# Fitting a minibinder to a CoA-binding domain

A cysteine sits in a loop at the heart of this site on a bacterial CoA-binding domain-containing protein, among hydrophobic and acidic neighbours. A 67-residue minibinder faces it with a set of β-strands. All structures and binding effects here come from computation, not measurement.

Target sequence: MSKVVAVIGASSDRSKFGNRAVRAFRQHGDTVIPINLHEREIEGLKAYRSVLDVPGPIDMASFYVPPDVGEHVIEEVAQKGIAEVWLNPGAESDRLIARAQALEIRPIVACSIIAIGKDPYEL

Starting binder: SKVVIIVVPSSEFSEERLRRIVRELIKERGFSENVKIFIMRSPNYVFVHLVDDKGLEHFVIRLVDLR

The predicted pose of the binder on its target:
Amino acid sequence: MSKVVAVIGASSDRSKFGNRAVRAFRQHGDTVIPINLHEREIEGLKAYRSVLDVPGPIDMASFYVPPDVGEHVIEEVAQKGIAEVWLNPGAESDRLIARAQALEIRPIVACSIIAIGKDPYEL
Amino acid sequence: SKVVIIVVPSSEFSEERLRRIVRELIKERGFSENVKIFIMRSPNYVFVHLVDDKGLEHFVIRLVDLR
């Protein structure tokens, strides 16, 4: 079943996992919302500065930012009502995991591209 | 056939200890001989993803536990 997926730290740089994730979730049939502070369009999709700027509900957020940045974003994720986040390799910290849990967000510490059955190194 | 992908090779942990842990996880969780293994590193963790035709499991191992 398709989902609305926010990619936190999406990038137009096709070598970065934030770009590969956008492409992977699109190939999977999901509605992908790129989140980036500076870019307006990523892989042909309108990009937003925050999940709070996105019209309509978001089912999950996948994090590709350092955990210090993630600690700020997780507050916006909670305010948006997103109950599931994926903390990909390099995005996680004990502090961020604990904060997500305190906000009643389910943190999944794993690669979200692999979770949908795709190989992140072949994208 | 198994596929192992290591994102960042490192001398900061025992590769042999990691291989032993992964082998035990595969056996304990009943994955097939055709399991795909994705191993990815972050500053403090090693991420292990085990994927076969039955499903996916993921594990996070602290680097300090691999020394």

Each candidate is made from the incumbent, the best design so far, and compared with it. Residues numbered up to 67 below are the binder's; higher numbers are the target's.

## The central strands

Problem: Should I5W/F38L/S42R/V51Y bind worse than the starting design?

Solution: Yes, far worse by prediction. Originally, F38 rests against target I114 and D119, while S42 touches P89 and hydrogen-bonds to E92. I5 and V51 make little contact. The candidate has no reliable placement, so contacts cannot identify the culprit.

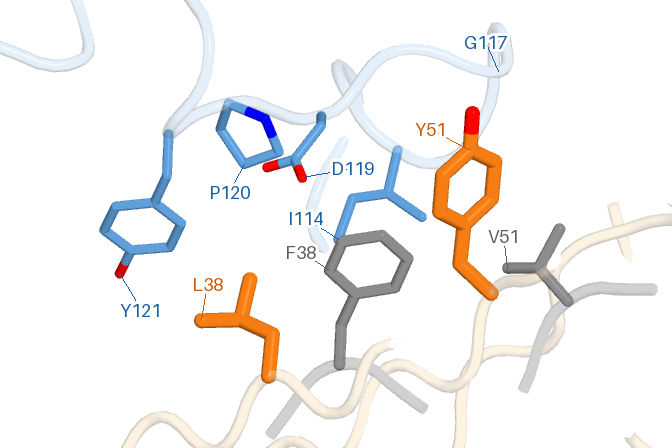
F38L and V51Y near target I114, D119 and Y121, with old side chains gray, new ones orange and target residues blue. Here and below, any dashes link polar atoms that lie close in one sampled model; the description keeps to bonds found in a majority of the models.

Problem: Does M40F/F47T/R67Q cost any binding?

Solution: No, it gains predicted binding and becomes the incumbent. F40 keeps methionine's contacts with target P89, C111 and Y121 and adds I114, so a ring may fill this hydrophobic patch better. T47 only grazes a surface that F47 covered, and position 67 makes no lasting contact. Elsewhere, K36 gains salt bridges to target D119 and E122, F38 reaches Y121, and S42 leaves P89. No single replacement can claim the gain.

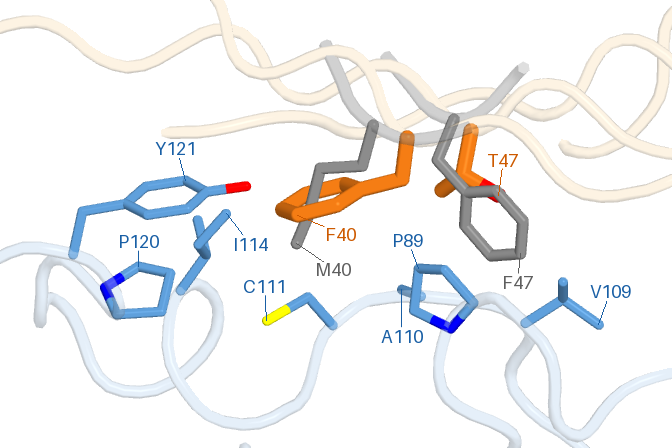
M40F and F47T near target P89, V109, C111, I114 and Y121.

Problem: Would K36R/F40I/T47I/L56N count as affinity-maturing?

Solution: No, it sharply erodes predicted affinity, and no dependable complex emerges. It alters K36's salt-bridging group, removes the F40 ring, enlarges T47 and puts a polar amide where L56 meets target A115. Lost hydrophobic packing is one plausible cause.

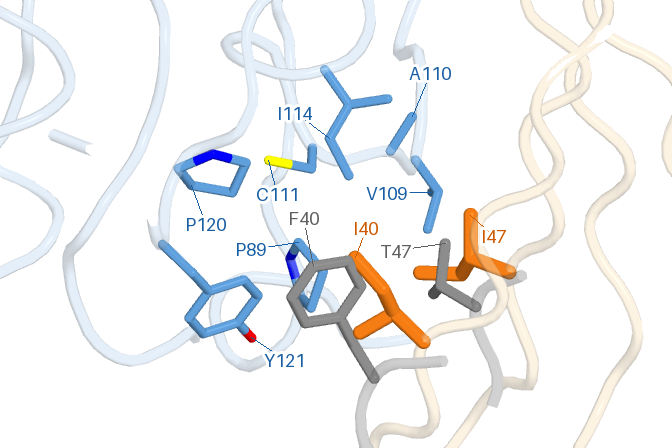
F40I and T47I near target P89, V109, C111 and Y121.

Problem: In what direction, if any, would F38W/Y45I/T47I/H58T move binding?

Solution: Steeply downward, as modelled. The binder's placement becomes uncertain. Isoleucine lacks the hydroxyl of Y45, which hydrogen-bonds to target D94, but the changes facing I114 (F38W) and A110 (T47I and H58T) may also matter.

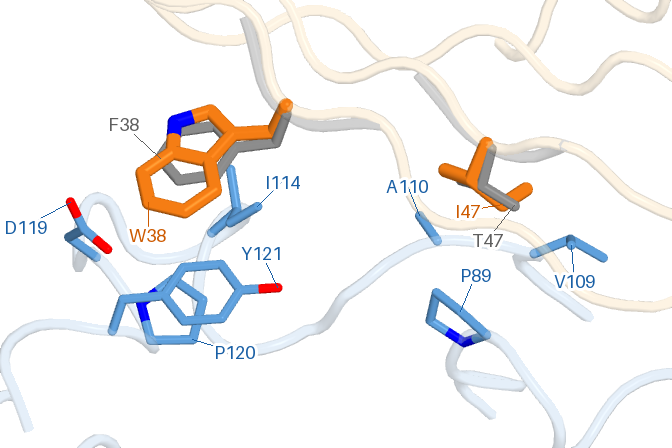
F38W and T47I, laid onto the incumbent's pose, near target P89, A110, I114 and Y121.

## The target strand and the acidic loop

Problem: Is K2N/I5W/E33P/H58T affinity-enhancing, affinity-reducing or affinity-neutral?

Solution: Strongly affinity-enhancing in the prediction, and all four replacements carry forward. W5 reaches target V109, whereas I5 had no stable partner. T58 only brushes V109 and A110, where H58 pressed on A110. Positions 2 and 33 stay off the interface, while F38 gains target P120 and L56 gains I114.

A large ring at 5 and a small residue at 58 may suit this surface together. Each has appeared separately in a losing candidate, so a loss does not condemn every replacement in it.

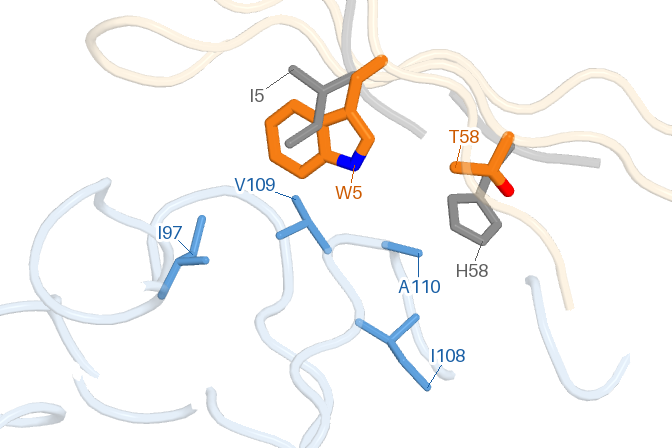
H58T and I5W near target I108, V109 and A110.

Problem: Does W5I/Y45R/V60L give better affinity than the incumbent?

Solution: No, much poorer computed affinity. Position 5 loses target V109, although L60 keeps valine's contact there. R45 trades tyrosine's packing and hydrogen bonds for salt bridges to target E92 and D94, while binder R62 loses its own bridge to D94. New charge pairs need not bring a net gain.

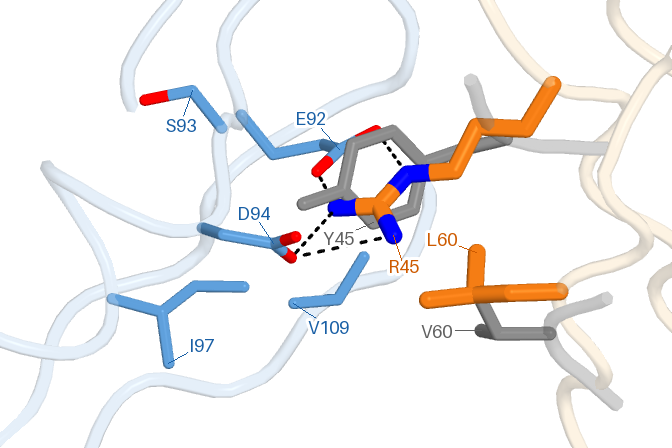
Y45R and V60L near target E92, D94 and V109.

Problem: Should F40L/Y45L/V51Y bind worse than the incumbent?

Solution: Yes, it is expected to bind far worse, with no trustworthy bound arrangement. Leucines displace the rings facing target C111 and D94, and a bulky tyrosine replaces a valine that skims I114. Lost packing, lost hydrogen bonds or crowding could each contribute.

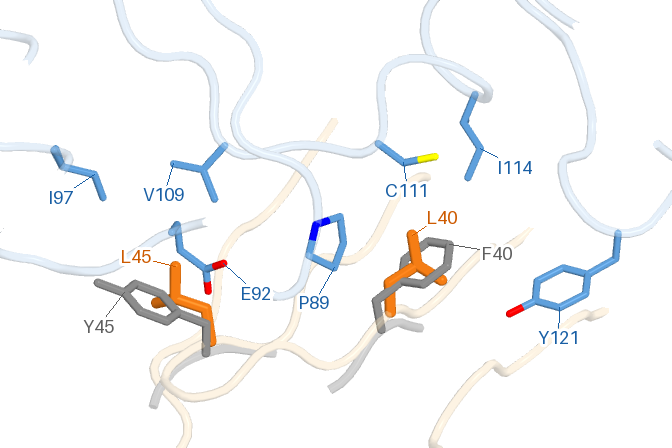
F40L and Y45L near target P89, E92, C111 and Y121.

Problem: Does V3T/W5F/F40M/T58R cost any binding?

Solution: Yes, predicted binding is lost. The contacts do not explain why: F5 and M40 retain their predecessors' partners, T3 adds a hydrogen bond to the backbone of target V109, and R58 lies against W86 and A110.

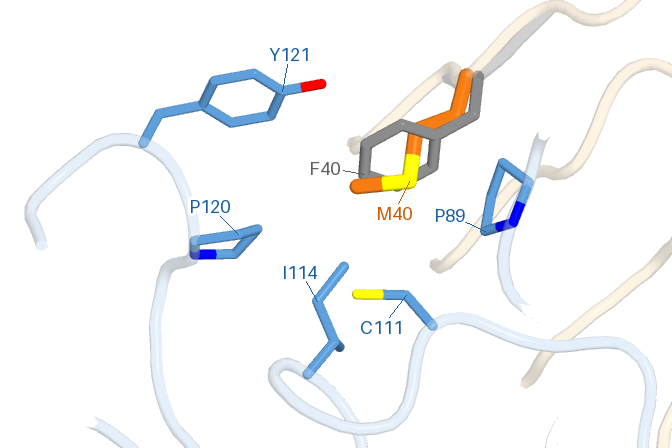
F40M near target P89, C111, I114 and Y121.

## The helical patch and neighbouring loops

Problem: Would F38W/S42T/Y45I/T47I mature affinity?

Solution: No, modelled affinity erodes badly. T42 keeps the hydrogen bond to target E92 and adds P89, and I47 sits more firmly on P89, V109 and A110. However, W38 loses P120, and I45 gives up S93 and the hydrogen bonds to D94. These losses may outweigh the added packing.

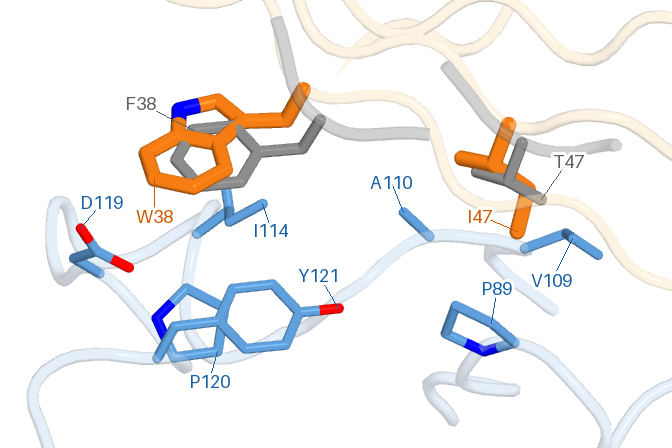
F38W and T47I near target V109, I114, P120 and Y121.

Problem: Which way, if any, would F38Y/R41K/Y45L move binding?

Solution: Far downward by prediction, leaving no credible placement. R41 has no steady partner, so suspicion falls on the hydroxyl added beside target I114 and P120, and on the one removed beside D94.

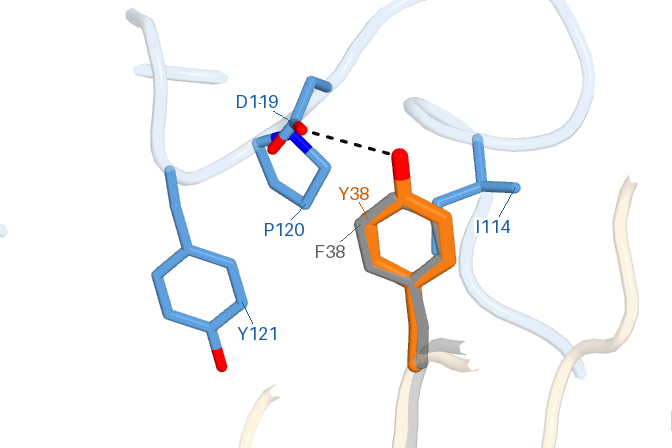
F38Y near target I114, D119, P120 and Y121.

Problem: Does V3M/F38L/F40V/R62V class as affinity-enhancing, reducing or neutral?

Solution: Strongly affinity-reducing, as computed, and the complex is unresolved. Position 3 has only a light contact to lose. Shrinking both phenylalanines probably weakens packing around target I114 and Y121, and V62 cannot form arginine's salt bridge to D94.

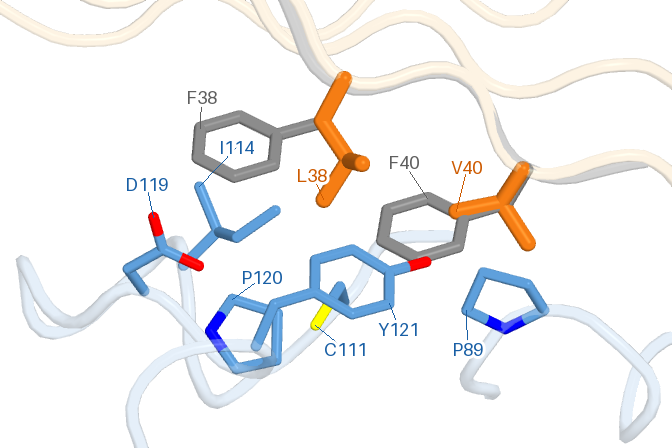
F40V and F38L, laid onto the incumbent's pose, near target P89, I114 and Y121.

Problem: Does W5I/F40M/T47F/T58H improve on the incumbent's affinity?

Solution: No, predicted affinity is far poorer. These reversions restore packing at 47 and 58, but position 5 loses target V109, position 40 loses I114, and Y45 loses its bond to the D94 backbone. Since N2, P33 and Q67 remain, those loop replacements appear insufficient to sustain the gains.

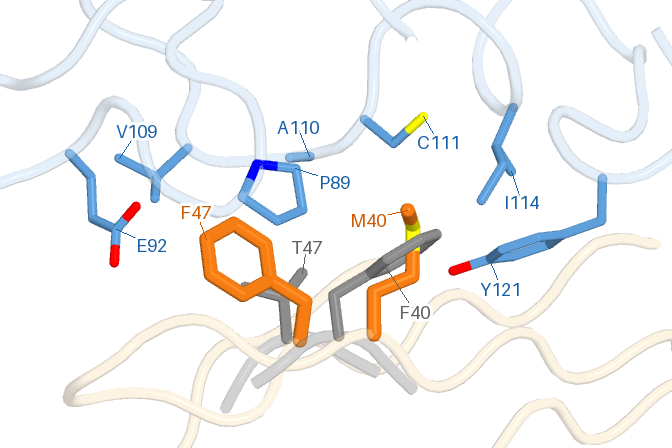
F40M and T47F near target P89, E92, V109 and I114.

Problem: Should F38E/F40I/L56M bind worse than the incumbent?

Solution: Yes, far worse in the model, which finds no convincing fit. All three original side chains touch target I114. Both rings disappear, and E38 may also be repelled by target D119.

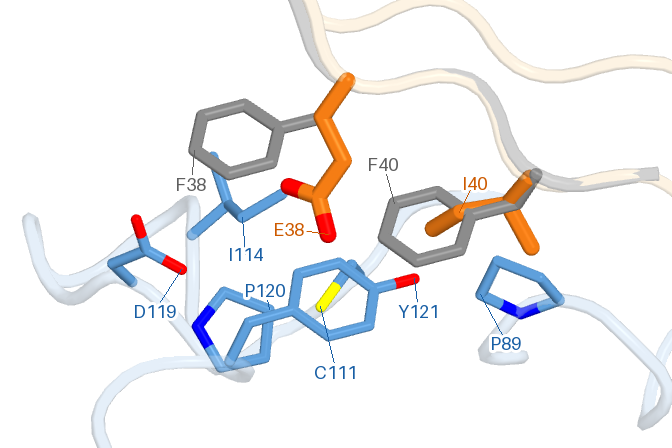
F40I and F38E, laid onto the incumbent's pose, near target I114, D119 and Y121.

## The flanks and centre of the site

Problem: Does R20E/R41P/Y45V/V48I cost any binding?

Solution: Yes, a large loss is predicted, with no settled placement. Of these positions, only Y45 steadily contacts the target, and valine cannot reproduce its side-chain hydrogen bonds to D94. Proline at 41 may also distort the strand carrying F40 and S42.

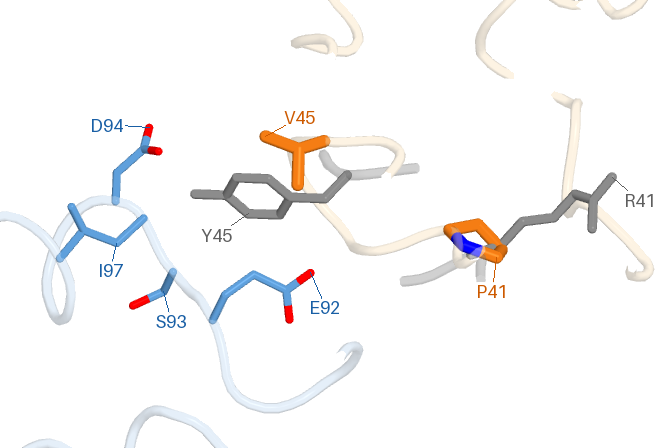
Y45V and R41P, laid onto the incumbent's pose, near target E92, S93 and D94.

Problem: Would V3P/P33E/T58Y be affinity-maturing?

Solution: No, expected affinity falls sharply. Y58 gains packing against target I108 and A110, but binder W5 loses V109, suggesting that the two large rings compete for room. P3 loses valine's faint contacts, and position 33 still has none.

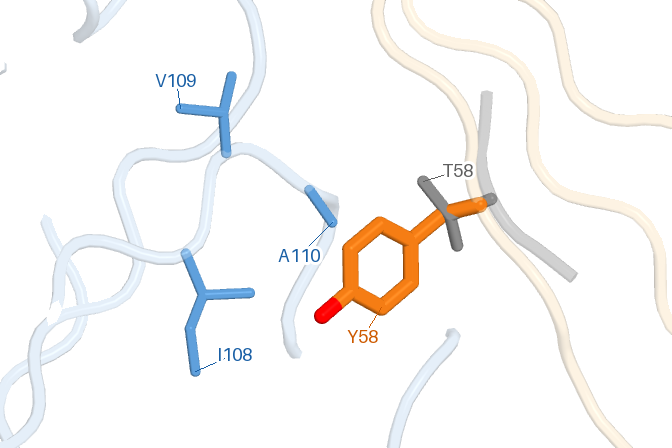
T58Y near target I108, V109 and A110.

Problem: In what direction, if any, would S1E/F40V/V51M/L56M move binding?

Solution: Sharply downward in the prediction, with the bound geometry left uncertain. S1 and V51 touch the target only lightly, so likelier causes are the missing F40 ring between target P89 and Y121, or the change to L56 beside I114.

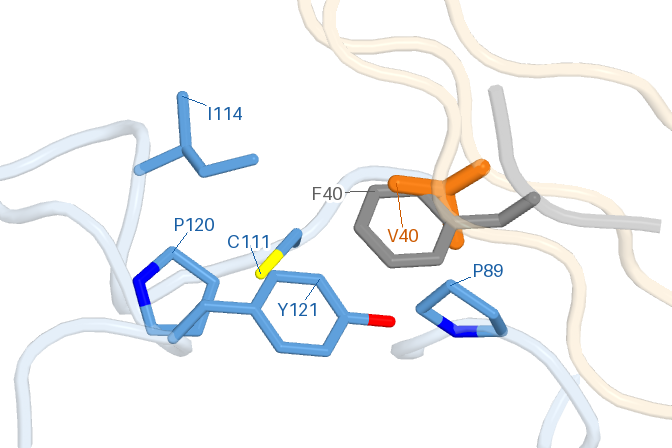
F40V near target P89, C111, I114 and Y121.

## The whole interface

The best design combines M40F/F47T/R67Q with K2N/I5W/E33P/H58T. It is predicted to bind far better than the start, and its interface is modelled with confidence.

Final binder: SNVVWIVVPSSEFSEERLRRIVRELIKERGFSPNVKIFIFRSPNYVTVHLVDDKGLETFVIRLVDLQ

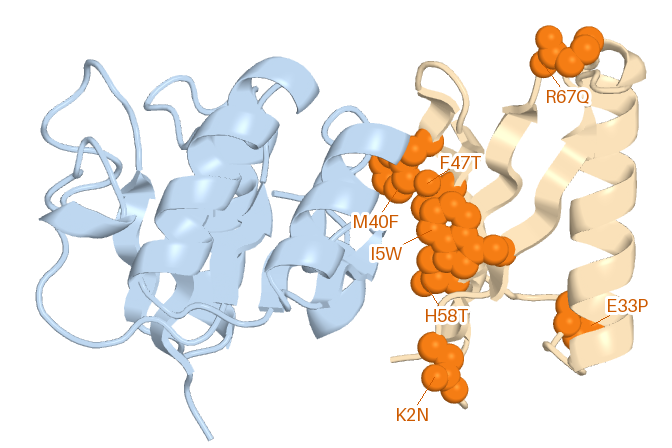
The final complex, with the target pale blue, the binder pale orange and side chains that differ from the start as orange spheres.

Because replacements always come in groups, preferences at single positions are inferences. The predictions favor phenylalanines at binder positions 38 and 40 against target I114 and Y121, tryptophan at 5 against V109, and small threonines at 47 and 58. At the target's acidic stretch, they favor S42 bonding to E92, with Y45 and R62 holding D94. Binder L56 and V60 add hydrophobic packing, while H49, never varied, hydrogen-bonds to the backbone of target C111.

The predictions disfavor candidates with branched aliphatic residues at 40, substitutes for F38 or Y45, or bulk at 47 or 58, even when such changes add contacts.